Q: The target is a peptidoglycan-recognition protein from Timema, with the sequence: MNVPVPYILIHHTYIPKSCNTSSSCVAAMQSMQNHHKDRLGWNDIGYNFAVGGDGHVYEGRGWDIVGAHSPSFNNISIGICLIGDYTSELPSTTMLNLTMELLRCATSRGSVQTDYKLLGHRQVRDTQCPGDVLFEEIKKWEHWDPYLNIIPRS

The starting minibinder is: KKYRVLLKDKDGKIYEITIESKEDEITESEALEMIYMGDGLAYEVTRQFPDLDIDDIEEVEVEKIN

Modelled complex:
């Protein structure tokens, strides 16, 4: 991956649902890795990082390996997923703070550009990800960009 | 474009979902991706078949129907 990249994309998993213990979050990570490897034929879990409700950041592909989380964006972004379904509830304050710490880490280590743009997955694909409630929250964050990529209709 | 998606669970039960997509083709691999990456098909599965555990899905078939 050609770092620093210009984007960070926020996802939720939707399934698996939120986890609040180390054992359940490890199980969620293992389940996703198994599905992505065994059912999708990928080399690894598609996300670069995941954030658990247990207060831990989980490494997927990490900082240096191109993800598989959003077509057209995989090689120009870091994909971070919050484990759970955030359509109608907000992630815990612990998860939100941990995500923001991860964003600061991405900048300080040079993995993303200092003026990187933070996007929700739905802004670049036809999807409900990262969930309505989480999406409204990340719109308040410093690097969030509206990403107005309007293609005129003829 | 409309696609008929058939999901088969570990007990042999078949679940049918119709989805719309702008894509000219949806492969079985892409349908599975929609399920395991929390995309629109996962939403339809949980909405229409709340008792289906996605860990139990063993087979998927996709057919373009328009």
């Amino acid at each position: 991956m050609n770092v620093p990249v210009p984007y960070i994309l926020i996802h939720h998993t939707y399934i698996p649902k939120s986890c609040n213990t180390s054992s359940s979050c490890v199980a969620a990570m293992q389940s996703m890795q198994n599905h992505h490897k065994d059912r999708l034929g990928w080399n690894d879990i598609g996300y670069n990082f995941a954030v658990g409700g247990d207060g831990h950041v989980y490494e997927g592909r990490g900082w240096d390996i191109v993800g598989a989380h959003s077509p057209s964006f995989n090689n120009i972004s870091i994909g971070i997923c919050l484990i759970g379904d955030y359509t109608s509830e907000l992630p815990s304050t612990t998860m939100l703070n941990l995500t923001m710490e991860l964003l600061r880490c991405a900048t300080s280590r040079g993995s993303v550009q200092t003026d990187y743009k933070l996007l929700g997955h739905r802004q670049v694909r036809d999807t409900q990800c990262p969930g309505d409630v989480l999406f409204e929250e990340i719109k308040k964050w410093e690097h969030w960009d509206p990403y107005l990529n309007i293609i005129p209709r003829s | 474009k409309k696609y008929r998606v058939l999901l088969k669970d570990k007990d042999g039960k078949i679940y049918e979902i119709t989805i719309e997509s702008k894509e000219d083709e949806i492969t079985e691999s892409e349908a599975l991706e929609m399920i395991y990456m929390g995309d629109g098909l996962a939403y339809e599965v949980t909405r229409q078949f709340p008792d289906l555990d996605i860990d139990d899905i063993e087979e998927v078939e996709v057919e373009k129907i328009n």

A: Every structure and effect on binding here is a computed prediction, plausible but not measured.

Q: What does Asp39Glu + Tyr43Phe in the binder do?

A: It is expected to leave affinity about the same. Glu39 keeps the loop's salt bridge to the target's Arg125 but loses a hydrogen bond to Thr127. On helix 2, Phe43 still lies against the target's Tyr14, though no longer against Gln128. Retaining the charge and the ring may be enough here. The starting design remains the parent sequence.

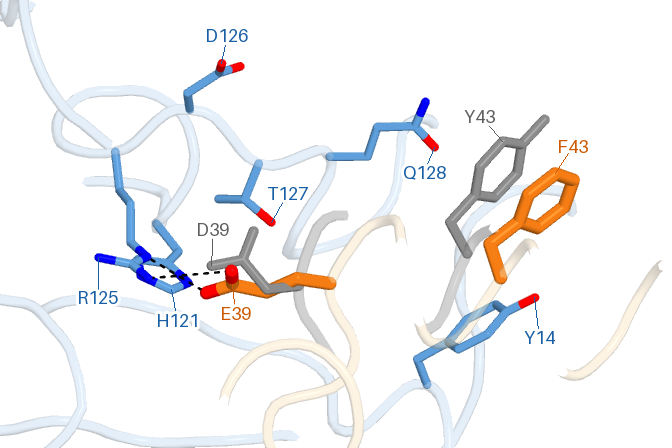
Asp39Glu + Tyr43Phe near the target's Tyr14, Arg125, Thr127 and Gln128, with old side chains gray, new ones orange and target residues blue. Only one of the repeated predictions is pictured each time, with dashes for its possible hydrogen bonds; only those that persist from model to model count as bonds in the text.

Q: And Thr46Ser + Asp55Gln?

A: Again, little change in affinity is expected. Ser46 on helix 2 touches the target's Tyr14 without threonine's hydrogen bond. Loop residue Gln55 rests against the target's Ile15 and His35, now bonding to His35 through the backbone, and the binder's Glu58 gains a salt bridge to the target's Arg39. Gains and losses may cancel, and neither mutation is kept.

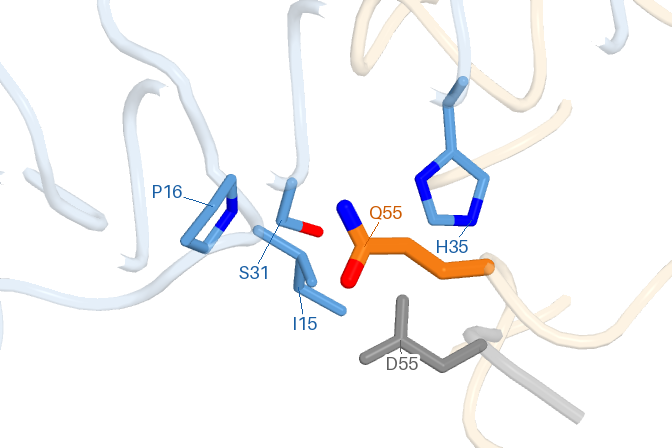
Asp55Gln beside the target's Ile15 and His35.

Q: What about Ile57Lys?

A: This is expected to reduce affinity. Loop residue Ile57 makes a backbone hydrogen bond to the target's Arg39, and the variant has no reliable docked position. Lysine could make the same bond, so the isoleucine side chain may matter for shaping the loop.

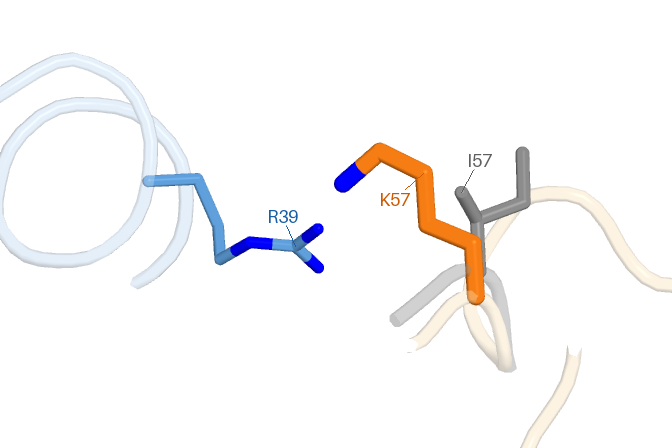
Ile57Lys laid onto the parent's pose, near the target's Arg39.

Q: How does Tyr43Ser + Ile57Asp fare?

A: The pair is expected to reduce affinity, and its placement is uncertain. Serine removes the ring that meets the target's Tyr14 and Gln128, while aspartate puts a charge in place of the hydrophobic Ile57. Either could be responsible.

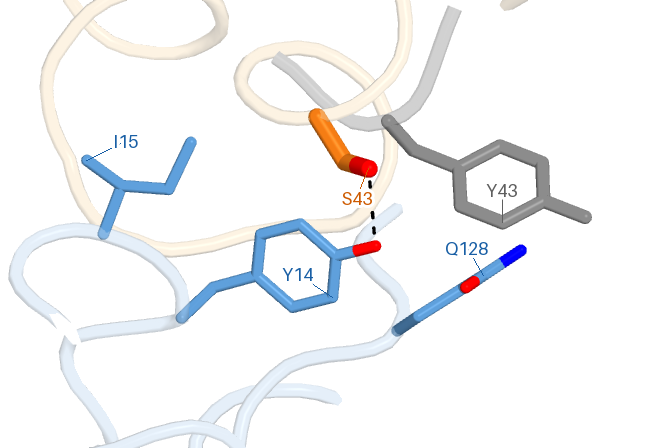
Tyr43Ser beside the target's Tyr14 and Gln128.

Q: What happens with Met34Phe + Ala42Pro?

A: Lower affinity is expected, with no trustworthy pose. Met34 on helix 1 has no consistent target contact, whereas Ala42 sits against the target's Tyr14. Proline may distort helix 2 there, though the phenylalanine could also contribute.

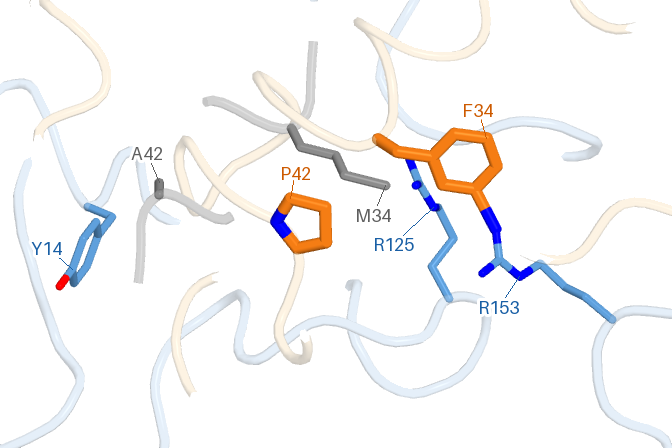
Met34Phe + Ala42Pro near the target's Tyr14 and Arg125.

Q: And Met37Thr + Ile57Gln?

A: These are expected to reduce affinity sharply, and the binder cannot be placed reliably. Met37 reaches from helix 1 in among the target's His36, Trp42, Tyr47 and His69. Short, polar threonine probably cannot fill that pocket, but Ile57 is replaced too, so the blame cannot be divided.

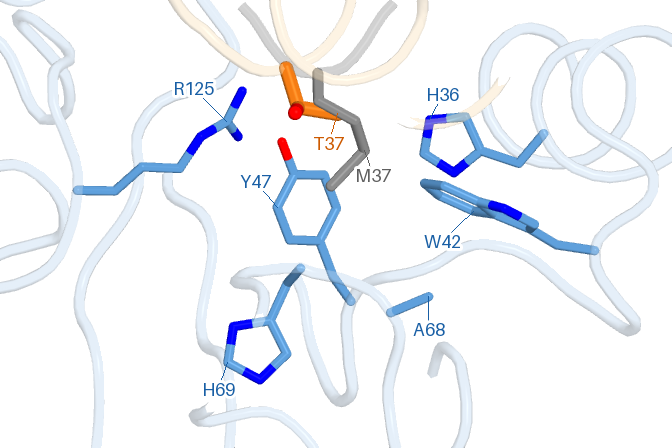
Met37Thr among the target's His36, Trp42, Tyr47 and His69.

Q: What does Leu32Val + Ile57Val do?

A: It is expected to reduce affinity, leaving the docking uncertain. Leu32 on helix 1 only grazes the target's Arg39 and Leu40. Both mutations shorten hydrophobic side chains, and valine suits helices less well than leucine, so the binder's own structure may suffer.

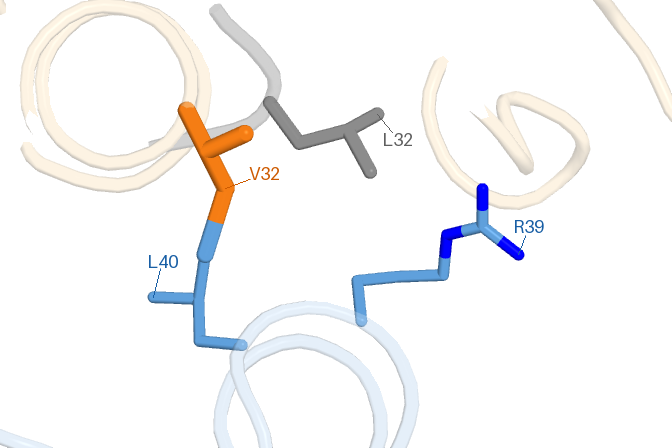
Leu32Val near the target's Arg39 and Leu40.

Q: What about Met34Glu?

A: This mutation is expected to enhance affinity, and the variant becomes the parent sequence. Neither side chain contacts the target consistently, so direct contacts do not explain the gain. The target's Arg125 is nearby, and a negative charge may complement it.

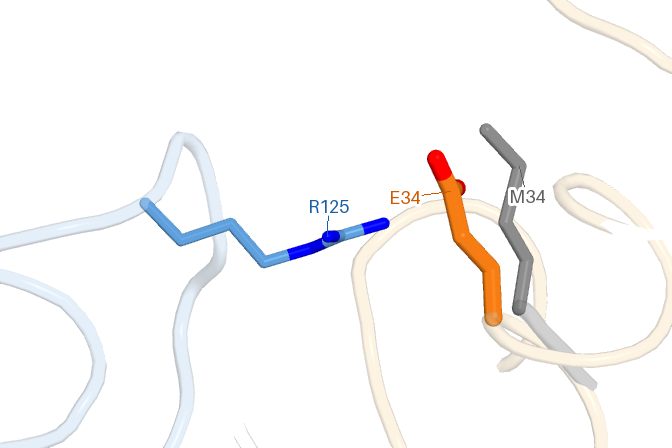
Met34Glu near the target's Arg125.

Q: How about Glu33Ala + Ile54Leu?

A: Together they are expected to enhance affinity, and both are carried forward. On helix 1, Glu33 touches the target's Trp42, while Ala33 meets both Leu40 and Trp42. Loop residue Leu54 keeps the contact with the target's Ile15. The binder's Leu32 and Asp39 settle against the target's Leu40 and Arg125, respectively, although hydrogen bonds from binder Tyr36 and Thr46 disappear and Asp55 now bonds to the target's His35 through the backbone. A small nonpolar residue may let helix 1 sit closer, but neither mutation is tested alone.

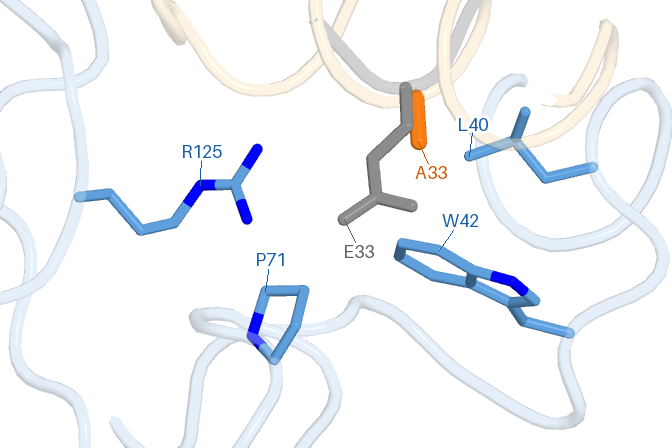
Glu33Ala beside the target's Leu40 and Trp42.

Q: What follows from Ser29Leu + Ala33Met?

A: A large reduction in affinity is expected. Leu29 on helix 1 presses against the target's Leu40, which serine only brushes, and Met33 keeps alanine's contacts with Leu40 and Trp42. The contacts alone do not explain the loss, though the added bulk may crowd this patch.

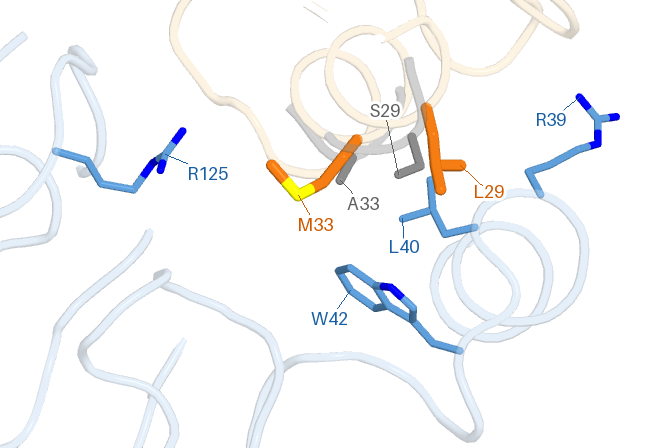
Ser29Leu + Ala33Met near the target's Leu40 and Trp42.

Q: And Ser21Ile + Asp55Met?

A: This variant is expected to reduce affinity greatly, and it has no dependable pose. Ser21 on strand 2 makes no lasting target contact. Asp55 touches the target's His35 and forms backbone hydrogen bonds with His35 and Arg39. That loop may prefer a polar residue, or Ile21 may disturb the fold.

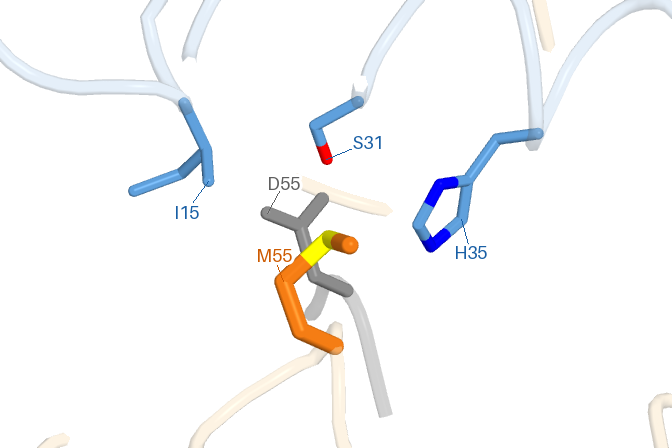
Asp55Met laid onto the parent's pose, near the target's Ile15 and His35.

Q: What does Leu32His + Glu34Val do?

A: Affinity is expected to fall steeply, and the docking becomes unclear. In the current parent sequence, Leu32 lies against the target's Leu40 and Glu34 forms a salt bridge with the target's Arg125. Histidine is a more polar partner for leucine, and valine cannot pair with a charge, so both may hurt.

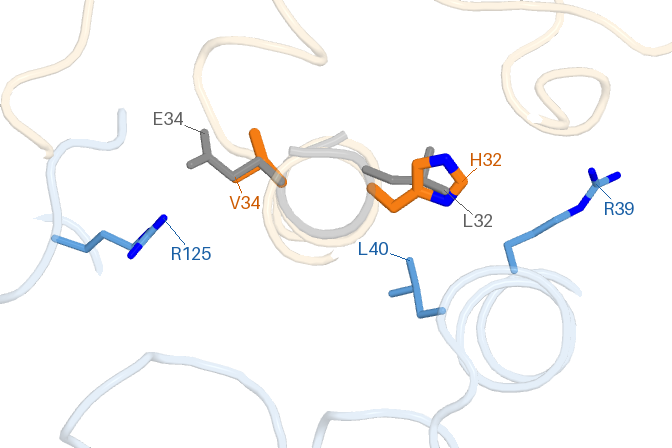
Leu32His + Glu34Val near the target's Leu40 and Arg125.

Q: What about Ala33Leu + Tyr43Phe?

A: The combination is expected to reduce affinity markedly, with no reliable placement. Tyr43 now hydrogen-bonds to the target's His12 and the backbone of Cys129, besides touching Tyr14 and Gln128. Phenylalanine lacks the hydroxyl for those bonds, which may matter more than in the starting design, where they are absent. Leu33 may also crowd the target's Leu40 and Trp42.

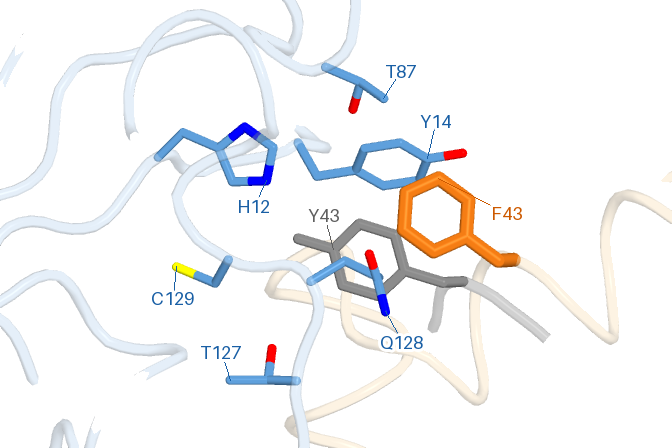
Tyr43Phe among the target's His12, Tyr14, Gln128 and Cys129.

Q: How does Thr46Pro fare?

A: It is expected to reduce affinity substantially. Threonine rests against the target's Tyr14, but proline hardly reaches it, and the binder's Asp39 loses its packing against the target's Arg125. Proline cannot donate a backbone hydrogen bond and probably distorts helix 2.

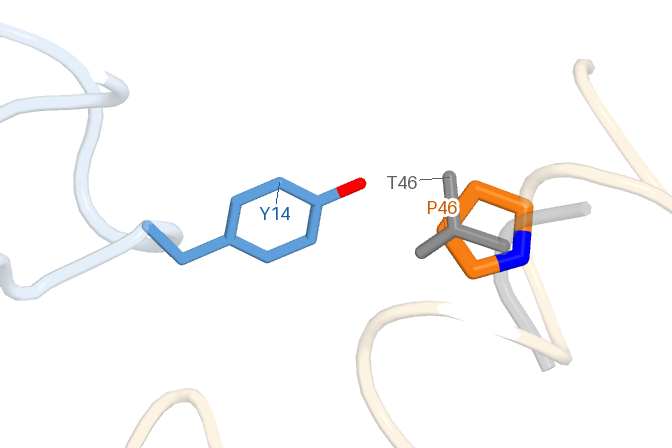
Thr46Pro beside the target's Tyr14.

Q: And Lys22Leu + Thr46Val?

A: Reduced affinity is expected. Loop residue Lys22 touches the target's Ser154, whereas Leu22 only skims Arg153. Val46 still meets the target's Tyr14. Losing polar groups at either site might matter, but the contacts give no clear cause.

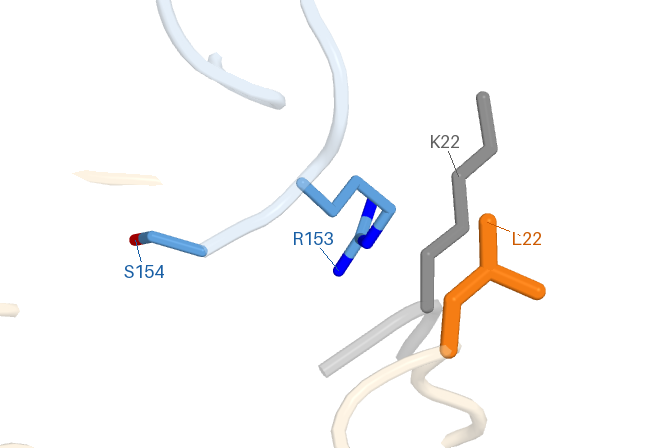
Lys22Leu near the target's Arg153 and Ser154.

Q: What happens with Ile19Tyr + Asp55Ser?

A: The pair is expected to enhance affinity and gives the new parent sequence. Position 19 on strand 2 has no regular target contact before or after. Ser55 keeps the backbone hydrogen bond to the target's His35, but binder residues 36, 55 and 57 lose hydrogen bonds to the target's Arg39. The contacts do not account for the gain, which could come from either mutation.

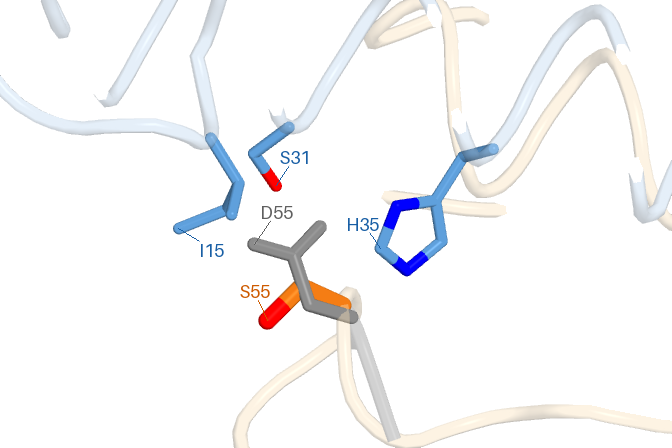
Asp55Ser near the target's Ile15 and His35.

Q: What about Met37Val + Thr46Trp?

A: These are expected to reduce affinity severely, and no convincing pose emerges. Valine probably falls short in the pocket formed by the target's His36, Trp42, Tyr47 and His69, while tryptophan may be too large beside the target's Tyr14.

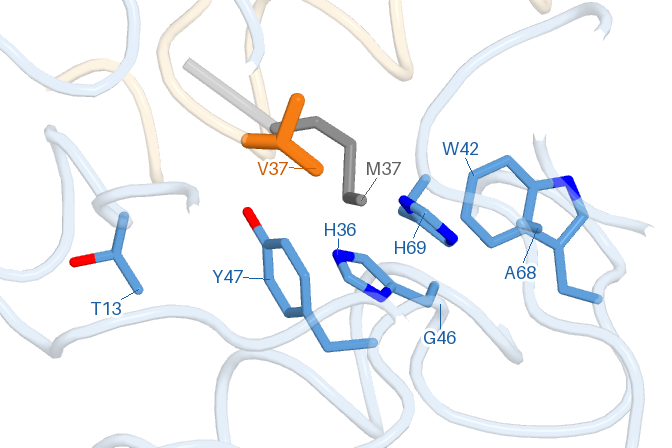
Met37Val laid onto the parent's pose, among the target's His36, Trp42, Tyr47 and His69.

Q: And Asp39His + Glu58Asp?

A: Much lower affinity is expected. His39 touches the target's His121 and gives up the salt bridge to Arg125, while Asp58 on strand 3 keeps its bridge to the target's Arg39. The binder's Gly38 loses a backbone hydrogen bond to the target's Thr127, and Leu54 parts from the target's Tyr14 and Ile15. The missing charge at 39 is the likelier cause, though it is not isolated.

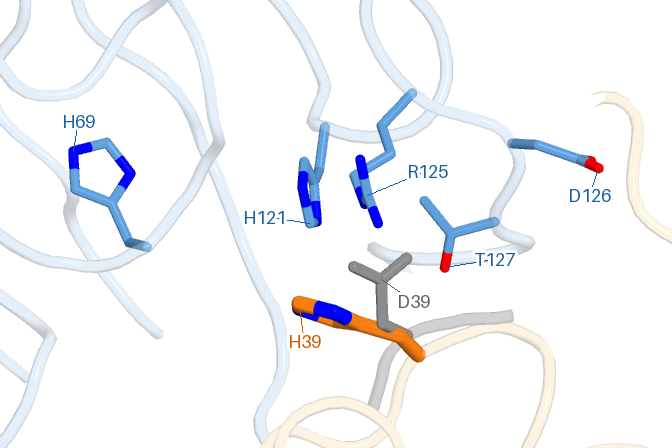
Asp39His near the target's His121, Arg125 and Thr127.

Q: Which design is best overall?

A: The one carrying Ile19Tyr + Glu33Ala + Met34Glu + Ile54Leu + Asp55Ser. It is expected to enhance affinity greatly over the start, and its interface is predicted with confidence. Its sequence is: KKYRVLLKDKDGKIYEITYESKEDEITESEALAEIYMGDGLAYEVTRQFPDLDLSDIEEVEVEKIN

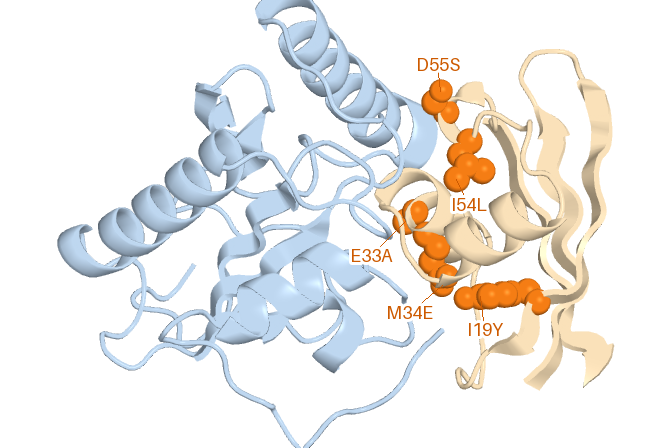
The whole final complex, with the target pale blue, the binder pale orange and side chains that differ from the start as orange spheres.

Q: What does this target want from a binder?

A: On helix 1, the predictions favor a long, flexible Met37 in the pocket of the target's His36, Trp42, Tyr47 and His69. Leu32, a small Ala33 and Tyr36 cover the target's neighboring surface around Leu40. They also favor acidic side chains facing the target's arginines: binder residues 34 and 39 for Arg125, and 58 for Arg39.

On helix 2, they favor compact Ala42 and Thr46 against the target's Tyr14, with Tyr43 offering both a ring and a hydroxyl. In the following loop, they favor hydrophobic Leu54 against the target's Tyr14 and Ile15, a polar residue such as serine at 55, and isoleucine at 57.

They argue against proline in helix 2, short branched residues at 37, bulky hydrophobic ones at 33, replacing Ile57 and removing the charges near the target's Arg125. Most of these preferences are inferred from paired mutations, and only Met34Glu, Ile57Lys and Thr46Pro are assessed alone.